# Side-chain swaps in a minibinder for a DUF4783 protein

The target is a DUF4783 domain-containing protein from Sphingobacterium.

Target sequence: MRISANNIDKNSLPRYESSLFISDINDALMLQLKAGNAKNIARHFATNVTLSILSEDGQYSKFQAEMLLESFFSKNKPGAVKLIQKITNKTNYSYYVYQLTSNKNLFRVFVKISSAKSTQTIEEFRVEKQASK

Starting binder sequence: GFEFEIDEDFVREYKGEDGRIELQRLVRENMMMARSMMESDEDFTEEERREMLELFDEVRRRLERLIRELQ

Backbone model:
Amino acid sequence: MRISANNIDKNSLPRYESSLFISDINDALMLQLKAGNAKNIARHFATNVTLSILSEDGQYSKFQAEMLLESFFSKNKPGAVKLIQKITNKTNYSYYVYQLTSNKNLFRVFVKISSAKSTQTIEEFRVEKQASK
Amino acid sequence: GFEFEIDEDFVREYKGEDGRIELQRLVRENMMMARSMMESDEDFTEEERREMLELFDEVRRRLERLIRELQ
């Protein structure tokens, strides 16, 4: 299912001209994952985030997590991103699973997001290498 | 409550053993997510815990059905 299709039908006003107008965190994450923009993703990290990138697991500060994610993207430049699975609680939690393509490699990205008082925060971010098709 | 969505076309892109392996990995990853939520969840009510367990069990059953279809 594609989320962006739901936004197109309703808008008789000027279309969104800037990528800065993102209506939900899934749209933002898909955009920033495809761009490999660790800085913009890290804006959503909790102060201390559970991060697992391939073999580096731990609790990291927001800044440490950003640097680790940037290192991953520098070695694995994204080409395509696809939403595979979404589990949401309307009030509290979202879990997103993405498939990230980088050159010939496939990665599965897991993002746990909590919501509180209009703030969405990434509490857990995991990247695993996926078996080739 | 909780909502679940999965891209079932993702499943059909795999053939044979590779598809089964990747779906089994997804089932394991979902169970790890459920465990993480159960362990970290001082904010969940009893009803929310029950809904979460029922959702992950339904997701597991649906994925296991897809795994069997890839034989």

All structures and binding effects described here are computed predictions, not measurements.

## Methionine 31 to isoleucine

After this swap in its second helix, the binder is predicted to show a large gain in affinity over the starting design. Met31 has no stable target contact, and Ile31 only grazes the target's Gln85, too little to explain the gain directly. The benefit may come from an accompanying change of pose, which settles the binder's Phe2, Leu26 and Asn30 against the target's Ile87, Gln130 and Gln85, respectively, at the cost of salt bridges to target Lys82 and Lys133. This variant becomes the parent, the design on which further swaps are made.

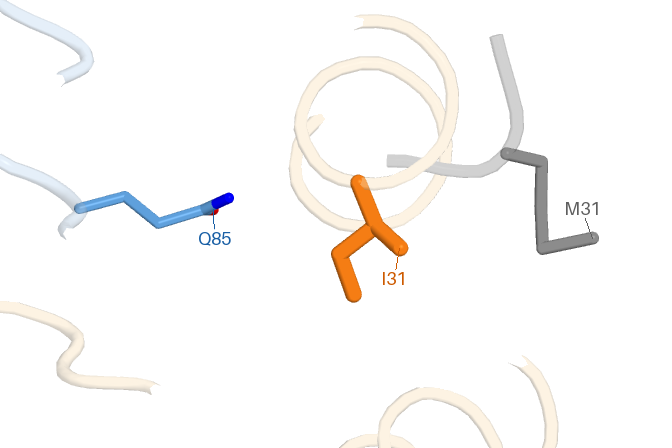
Methionine 31 (gray) to isoleucine (orange), with the target's Gln85 in blue. The close-ups each come from a single predicted structure, whose polar contacts are dashed; only those that persist from model to model count as bonds in the text.

## Glutamate 29 to leucine, methionine 38 to serine

Versus the parent, this second-helix variant is predicted to bind worse. Position 29 trades a salt bridge with the target's Arg108 for nonpolar contact with its Val97 and Phe110, while the short Ser38 gives up methionine's contact with target Tyr95. The pose moves, and the new packing apparently fails to repay the losses, though neither swap is tested alone.

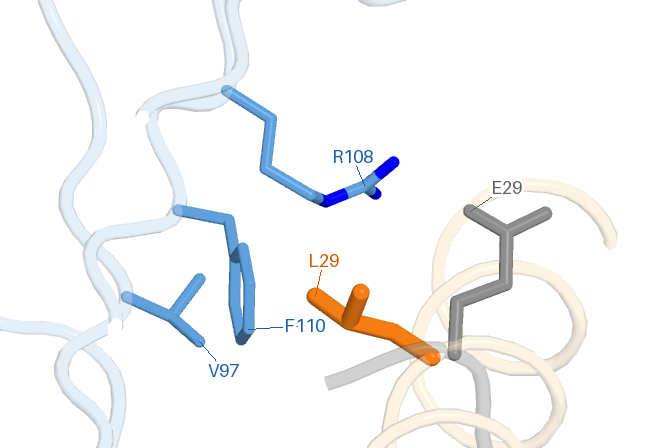
Glutamate 29 to leucine, with the target's Val97, Arg108 and Phe110.

## Phenylalanine 56 to tyrosine

The model suggests that this third-helix swap leaves affinity far lower than before. Phe56 brushes the target's Ile87; Tyr56 does not, and the binder's Phe2 also leaves that residue. The added hydroxyl may be poorly accommodated in nonpolar surroundings.

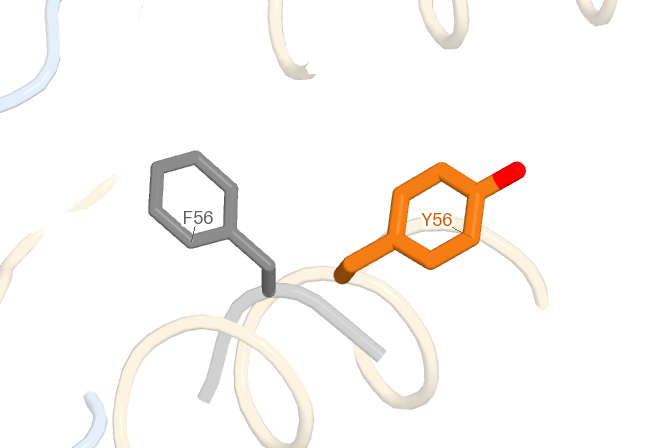
Phenylalanine 56 to tyrosine, with no target residue near enough to draw.

## Leucine 26 to proline, asparagine 30 to methionine

The expectation is that these second-helix swaps greatly weaken binding. In the parent, Leu26 rests on the target's Gln130, and Asn30 hydrogen-bonds to target Gln85 and Arg108. The variant cannot be placed reliably, so its contacts are unknown. Proline tends to disrupt helices and methionine lacks asparagine's amide, so either could be responsible.

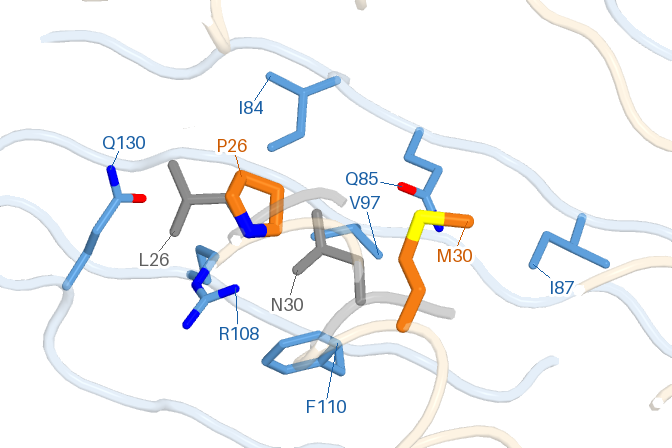
Leucine 26 to proline and asparagine 30 to methionine, overlaid on the parent's pose near target Gln85, Arg108 and Gln130.

## Methionine 33 to phenylalanine

With this second-helix swap, the binder shows a large computed loss in affinity relative to the parent. Met33 lies against the target's Phe110 and Arg126, whereas Phe33 keeps only Arg126. The salt bridge from binder Glu29 to target Arg108 also breaks. A rigid ring probably cannot follow the surface as flexible methionine does.

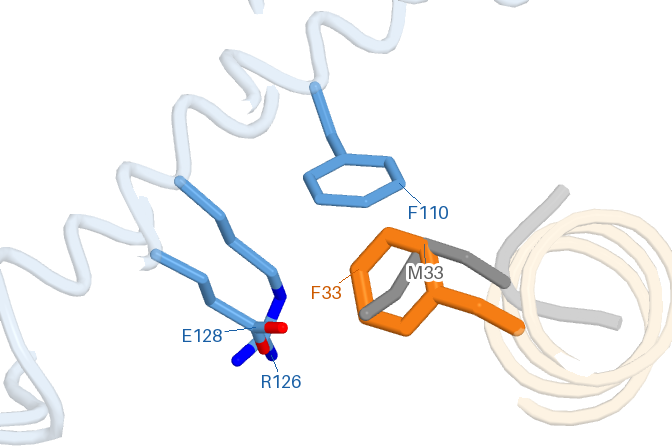
Methionine 33 to phenylalanine, with the target's Phe110, Arg126 and Glu128.

## Valine 27 to asparagine, methionine 37 to valine

Compared with the parent, this second-helix variant is expected to bind much worse. Met37 spans the target's Tyr95, Phe110, Lys112 and Glu124, but the shorter Val37 reaches only Tyr95. Asn27 loses valine's faint contact with target Gln85, and the pose changes. Reduced reach at 37 is a plausible cause, although the two effects cannot be separated.

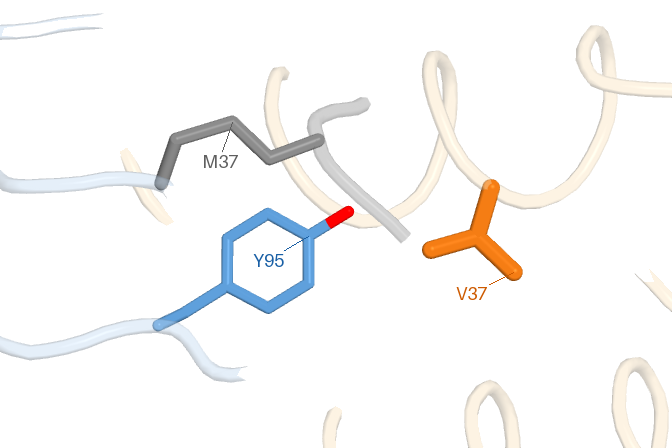
Methionine 37 to valine, with the target's Tyr95.

## Glutamate 3 to histidine

Modelling suggests that this swap in the binder's strand leaves affinity higher than before. Both residues make the same backbone hydrogen bond with the target's Thr88, so the contacts do not explain the gain. His3 joins Ile31 in the new parent.

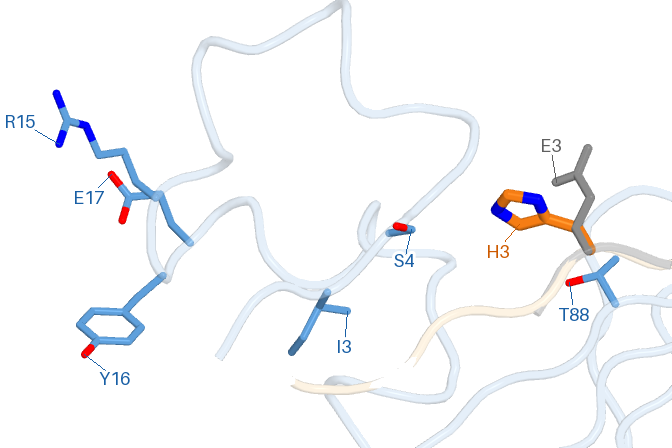
Glutamate 3 to histidine, with target residues including Arg15, Glu17 and Thr88.

## Phenylalanine 4 to leucine

The prediction is that this strand swap sharply weakens binding. Phe4 covers the target's Gln85 and Ile87, while Leu4 meets only Ile87, and the binder's Leu55 loses its own contact there. The broad aromatic face seems to hold this patch together in a way that leucine cannot.

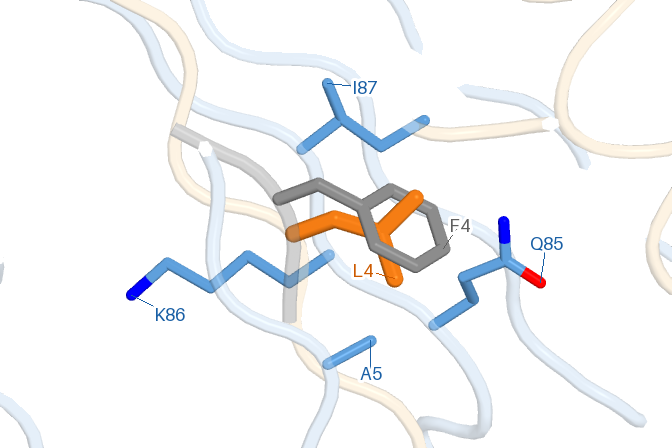
Phenylalanine 4 to leucine, with the target's Gln85, Lys86 and Ile87.

## Phenylalanine 10 to isoleucine

After this first-helix swap, the binder is expected to show a large loss in affinity relative to the parent. Phe10 sits against the target's Ile84 and Gln99; Ile10 keeps Ile84 but exchanges Gln99 for Lys82. The binder shifts, bringing its Glu29 near the like-charged target Glu128. The ring may therefore help set the binder's orientation.

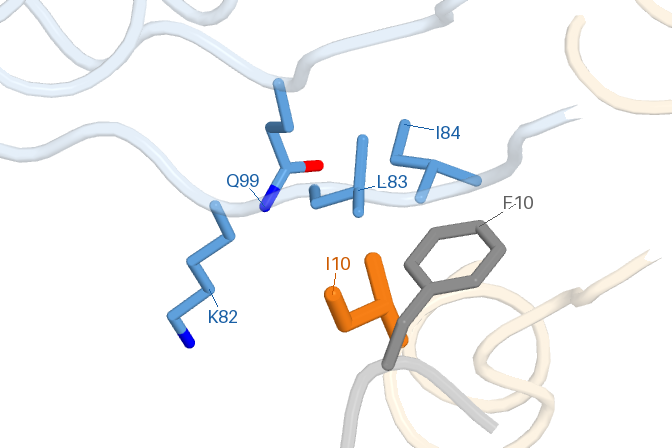
Phenylalanine 10 to isoleucine, with the target's Lys82, Ile84 and Gln99.

## Isoleucine 31 to valine, glutamate 48 to proline

Versus the parent, this variant binds far worse in the model. Light contacts disappear at both sites: with target Gln85 and Ile87 at position 31, and with target Asn89 at position 48, in the third helix. The pose alters, and binder Phe10 leaves target Gln99. Lost bulk at 31 or proline's backbone constraint could each change how the helices sit.

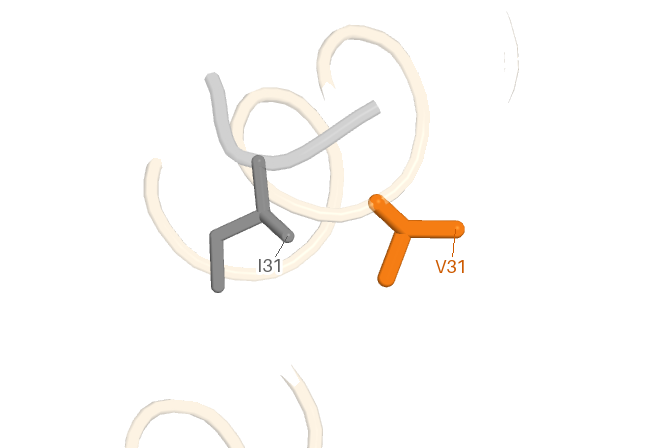
Isoleucine 31 to valine, with no target residue within drawing distance.

## Phenylalanine 2 to tyrosine

The model suggests that this swap in the N-terminal loop raises affinity above the parent's. Tyr2 preserves the ring's packing against the target's Ile87 and Asn89. Elsewhere, binder Leu26 gains a backbone hydrogen bond to target Arg108, while binder Ala34 leaves target Tyr95. A hydroxyl may suit the polar Asn89, though the unchanged local contacts do not establish this. Tyr2 is carried forward.

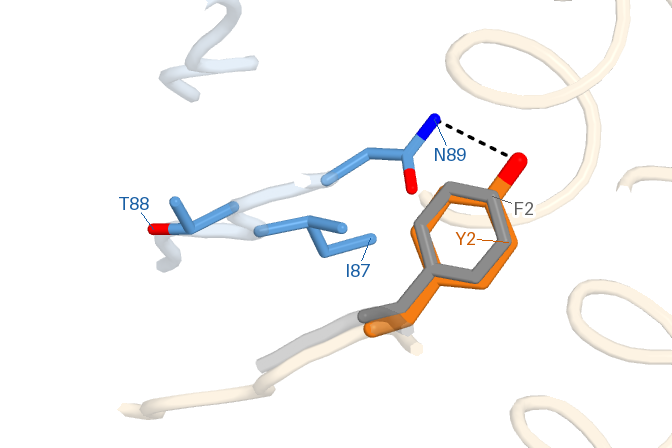
Phenylalanine 2 to tyrosine, with the target's Ile87, Thr88 and Asn89.

## Methionine 33 to arginine

This swap is expected to weaken binding greatly. Arg33 keeps contact with the target's Phe110 and adds a salt bridge to its Glu128, but puts positive charge beside target Arg126, against which methionine packs. Repulsion may outweigh the new bridge. Together with the phenylalanine result, this suggests a site suited to a flexible, neutral side chain.

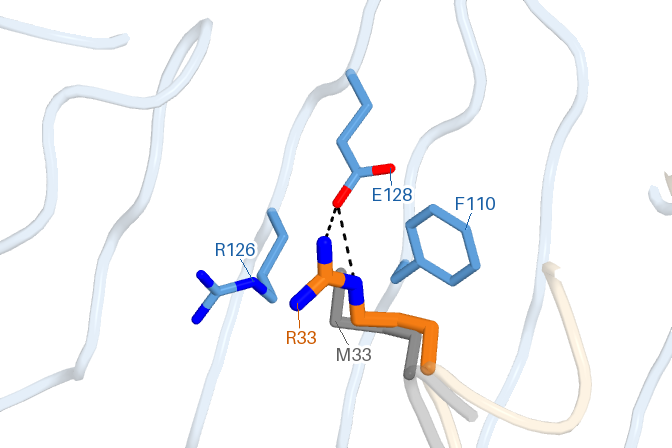
Methionine 33 to arginine, with the target's Phe110, Arg126 and Glu128.

## Asparagine 30 to arginine

After this swap, the binder shows a large predicted loss in affinity relative to the parent. Asn30 hydrogen-bonds to the target's Gln85 and Arg108 while nestling against its Val97 and Phe110. With Arg30, no dependable binding arrangement emerges. Arginine is probably too long for this enclosed site, and target Arg108 may repel it.

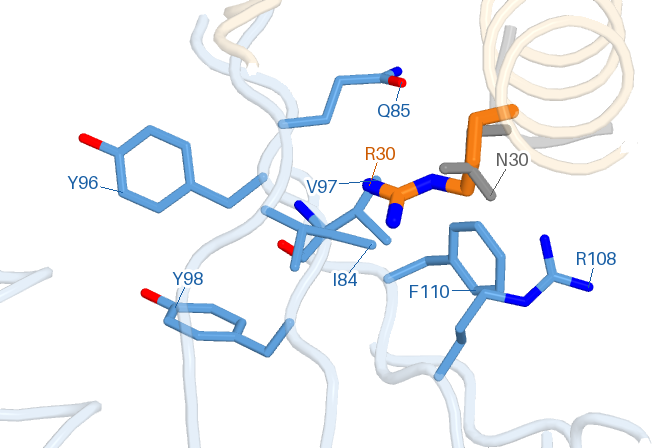
Asparagine 30 to arginine, overlaid on the parent's pose near target Gln85, Val97, Arg108 and Phe110.

## Serine 36 to arginine, aspartate 41 to asparagine

Against the parent, this variant is predicted to bind better. In the second helix, Ser36 has no lasting target contact, whereas Arg36 forms a salt bridge with target Asp57, despite nearing target Arg126. In the following loop, Asp41 pairs with the target's Lys112 but lies close to its negative Glu123. Neutral Asn41 avoids that conflict, hydrogen-bonds to target Tyr95 and Lys112, and rests on target Tyr93. Either swap could supply the gain, and both pass into the new parent.

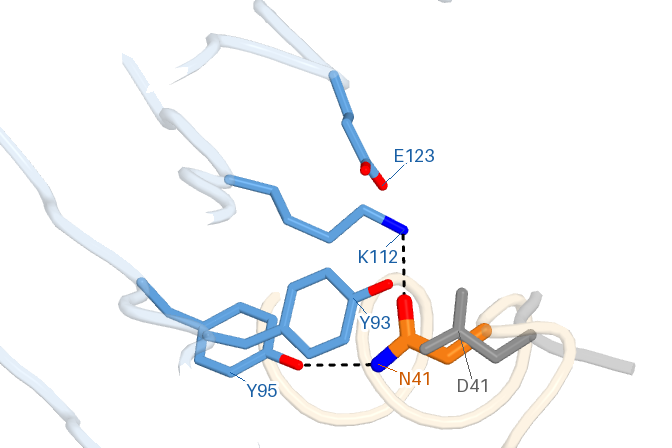
Aspartate 41 to asparagine, with the target's Tyr93, Tyr95, Lys112 and Glu123.

## Leucine 26 to isoleucine, methionine 52 to leucine

The model suggests that these swaps leave affinity far lower than before. Leu26 lies against target Gln130 and makes a backbone hydrogen bond to target Arg108; Ile26 merely skims both in a shifted pose. Branching close to the backbone may spoil the fit. Position 52, in the third helix, has no stable target contact in either form, but could act through the binder's fold.

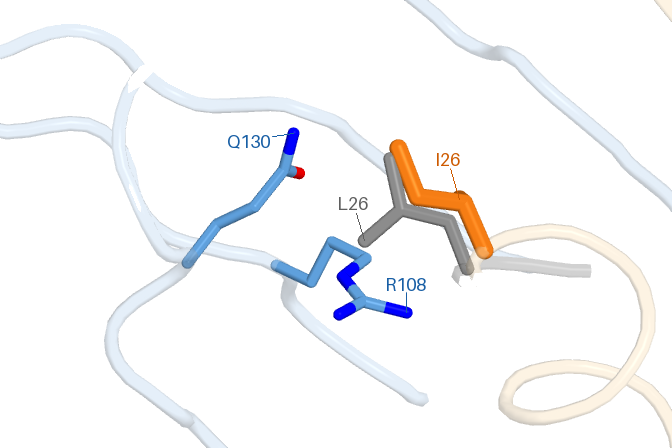
Leucine 26 to isoleucine, with the target's Arg108 and Gln130.

## Glycine 1 to serine, methionine 52 to leucine

The expectation is that this pair weakens binding. At the N-terminus, Gly1 grazes the target's Thr88, Asn89 and Lys90, and Ser1 only the first two, while Leu52 again makes no firm contact. These differences explain little. Leu52 appears in two unfavorable variants, which casts suspicion on it without isolating its effect.

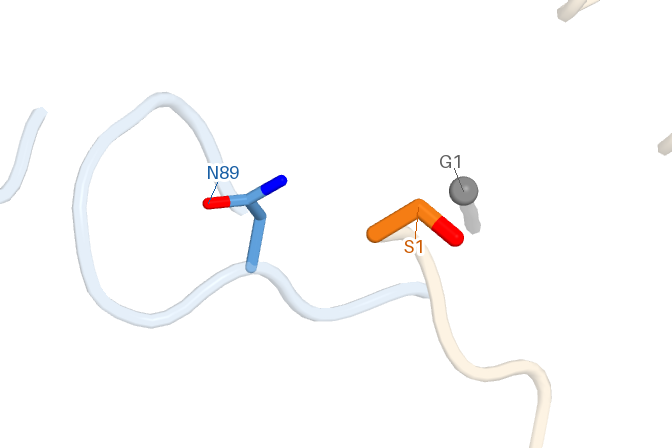
Glycine 1 to serine, with the target's Asn89.

## Serine 40 to tyrosine, leucine 55 to phenylalanine

After these swaps, the binder is predicted to show a large drop in affinity from the parent. Tyr40, in the second helix, loses serine's hydrogen bond to target Lys112. Phe55, in the third, keeps leucine's contact with the target's Ile87 and adds its Ala5. The pose moves, separating binder Tyr2 from target Ile87 and binder Arg36 from target Asp57. Either larger side chain may displace the binder.

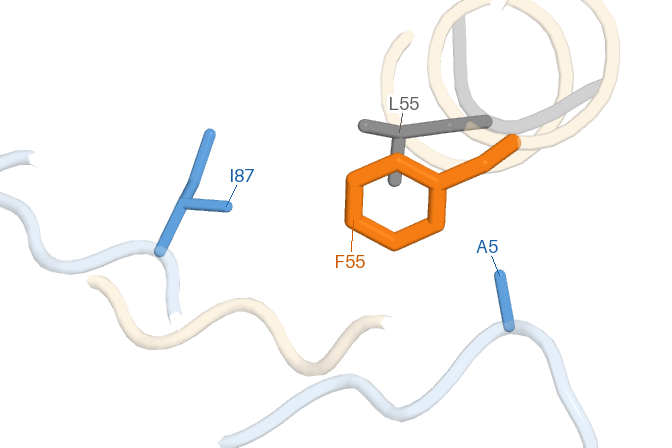
Leucine 55 to phenylalanine, with the target's Ala5 and Ile87.

## Asparagine 41 to lysine

Versus the parent, this loop variant is computed to bind much worse. Lys41 retains none of asparagine's contacts with the target's Tyr93, Tyr95 and Lys112. Its length, and repulsion from Lys112, probably turn it away. With target charges of both signs nearby, a compact neutral amide seems well matched to this site.

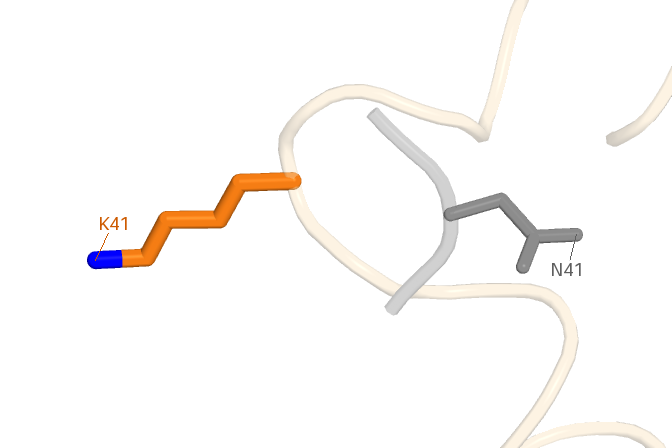
Asparagine 41 to lysine, with no target residue close enough to show.

## The resulting design and the target's preferences

The best design combines methionine 31 to isoleucine, glutamate 3 to histidine, phenylalanine 2 to tyrosine, serine 36 to arginine and aspartate 41 to asparagine. It is predicted to bind far better than the starting binder, with a confidently modelled interface.

Final binder sequence: GYHFEIDEDFVREYKGEDGRIELQRLVRENIMMARRMMESNEDFTEEERREMLELFDEVRRRLERLIRELQ

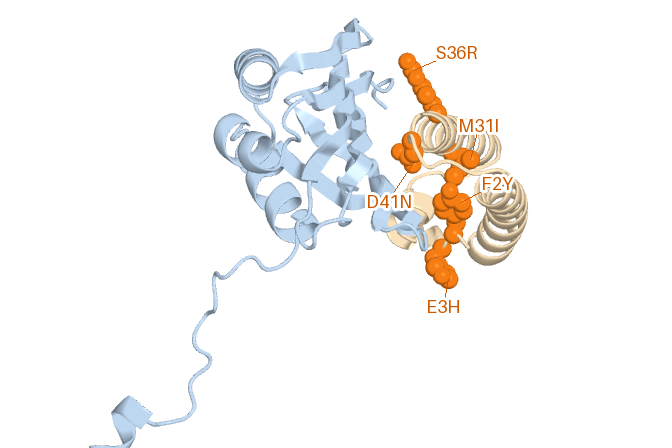
The final complex, with the target pale blue, the binder pale orange and the changed side chains as orange spheres.

The predictions favor a binder that pairs its backbone with the target's Ile84, Lys86 and Thr88 and covers that strand with aromatic rings: tyrosine at binder position 2 and phenylalanine at 4 and 10. Many weaker-scoring variants lose the contact between position 2 and target Ile87. Isoleucine at 31, histidine at 3 and phenylalanine at 56 are also favored, although their side chains make little direct contact.

Along the second helix and the loop after it, the favored combination is leucine at 26, glutamate at 29 facing target Arg108, and flexible methionines at 33, 37 and 38. Compact hydrogen-bonding residues complete it, with asparagine at 30 and 41 and serine at 40, alongside arginine at 36 facing target Asp57. Several of these preferences rest only on paired swaps.

The predictions disfavor replacing the rings at 4 and 10 with aliphatic chains, placing a ring at 33, or adding long cationic side chains at 30, 33 or 41. Prolines in the helices are suspect too. A new salt bridge or packing contact is no assurance of higher predicted affinity when it disturbs the fit around it.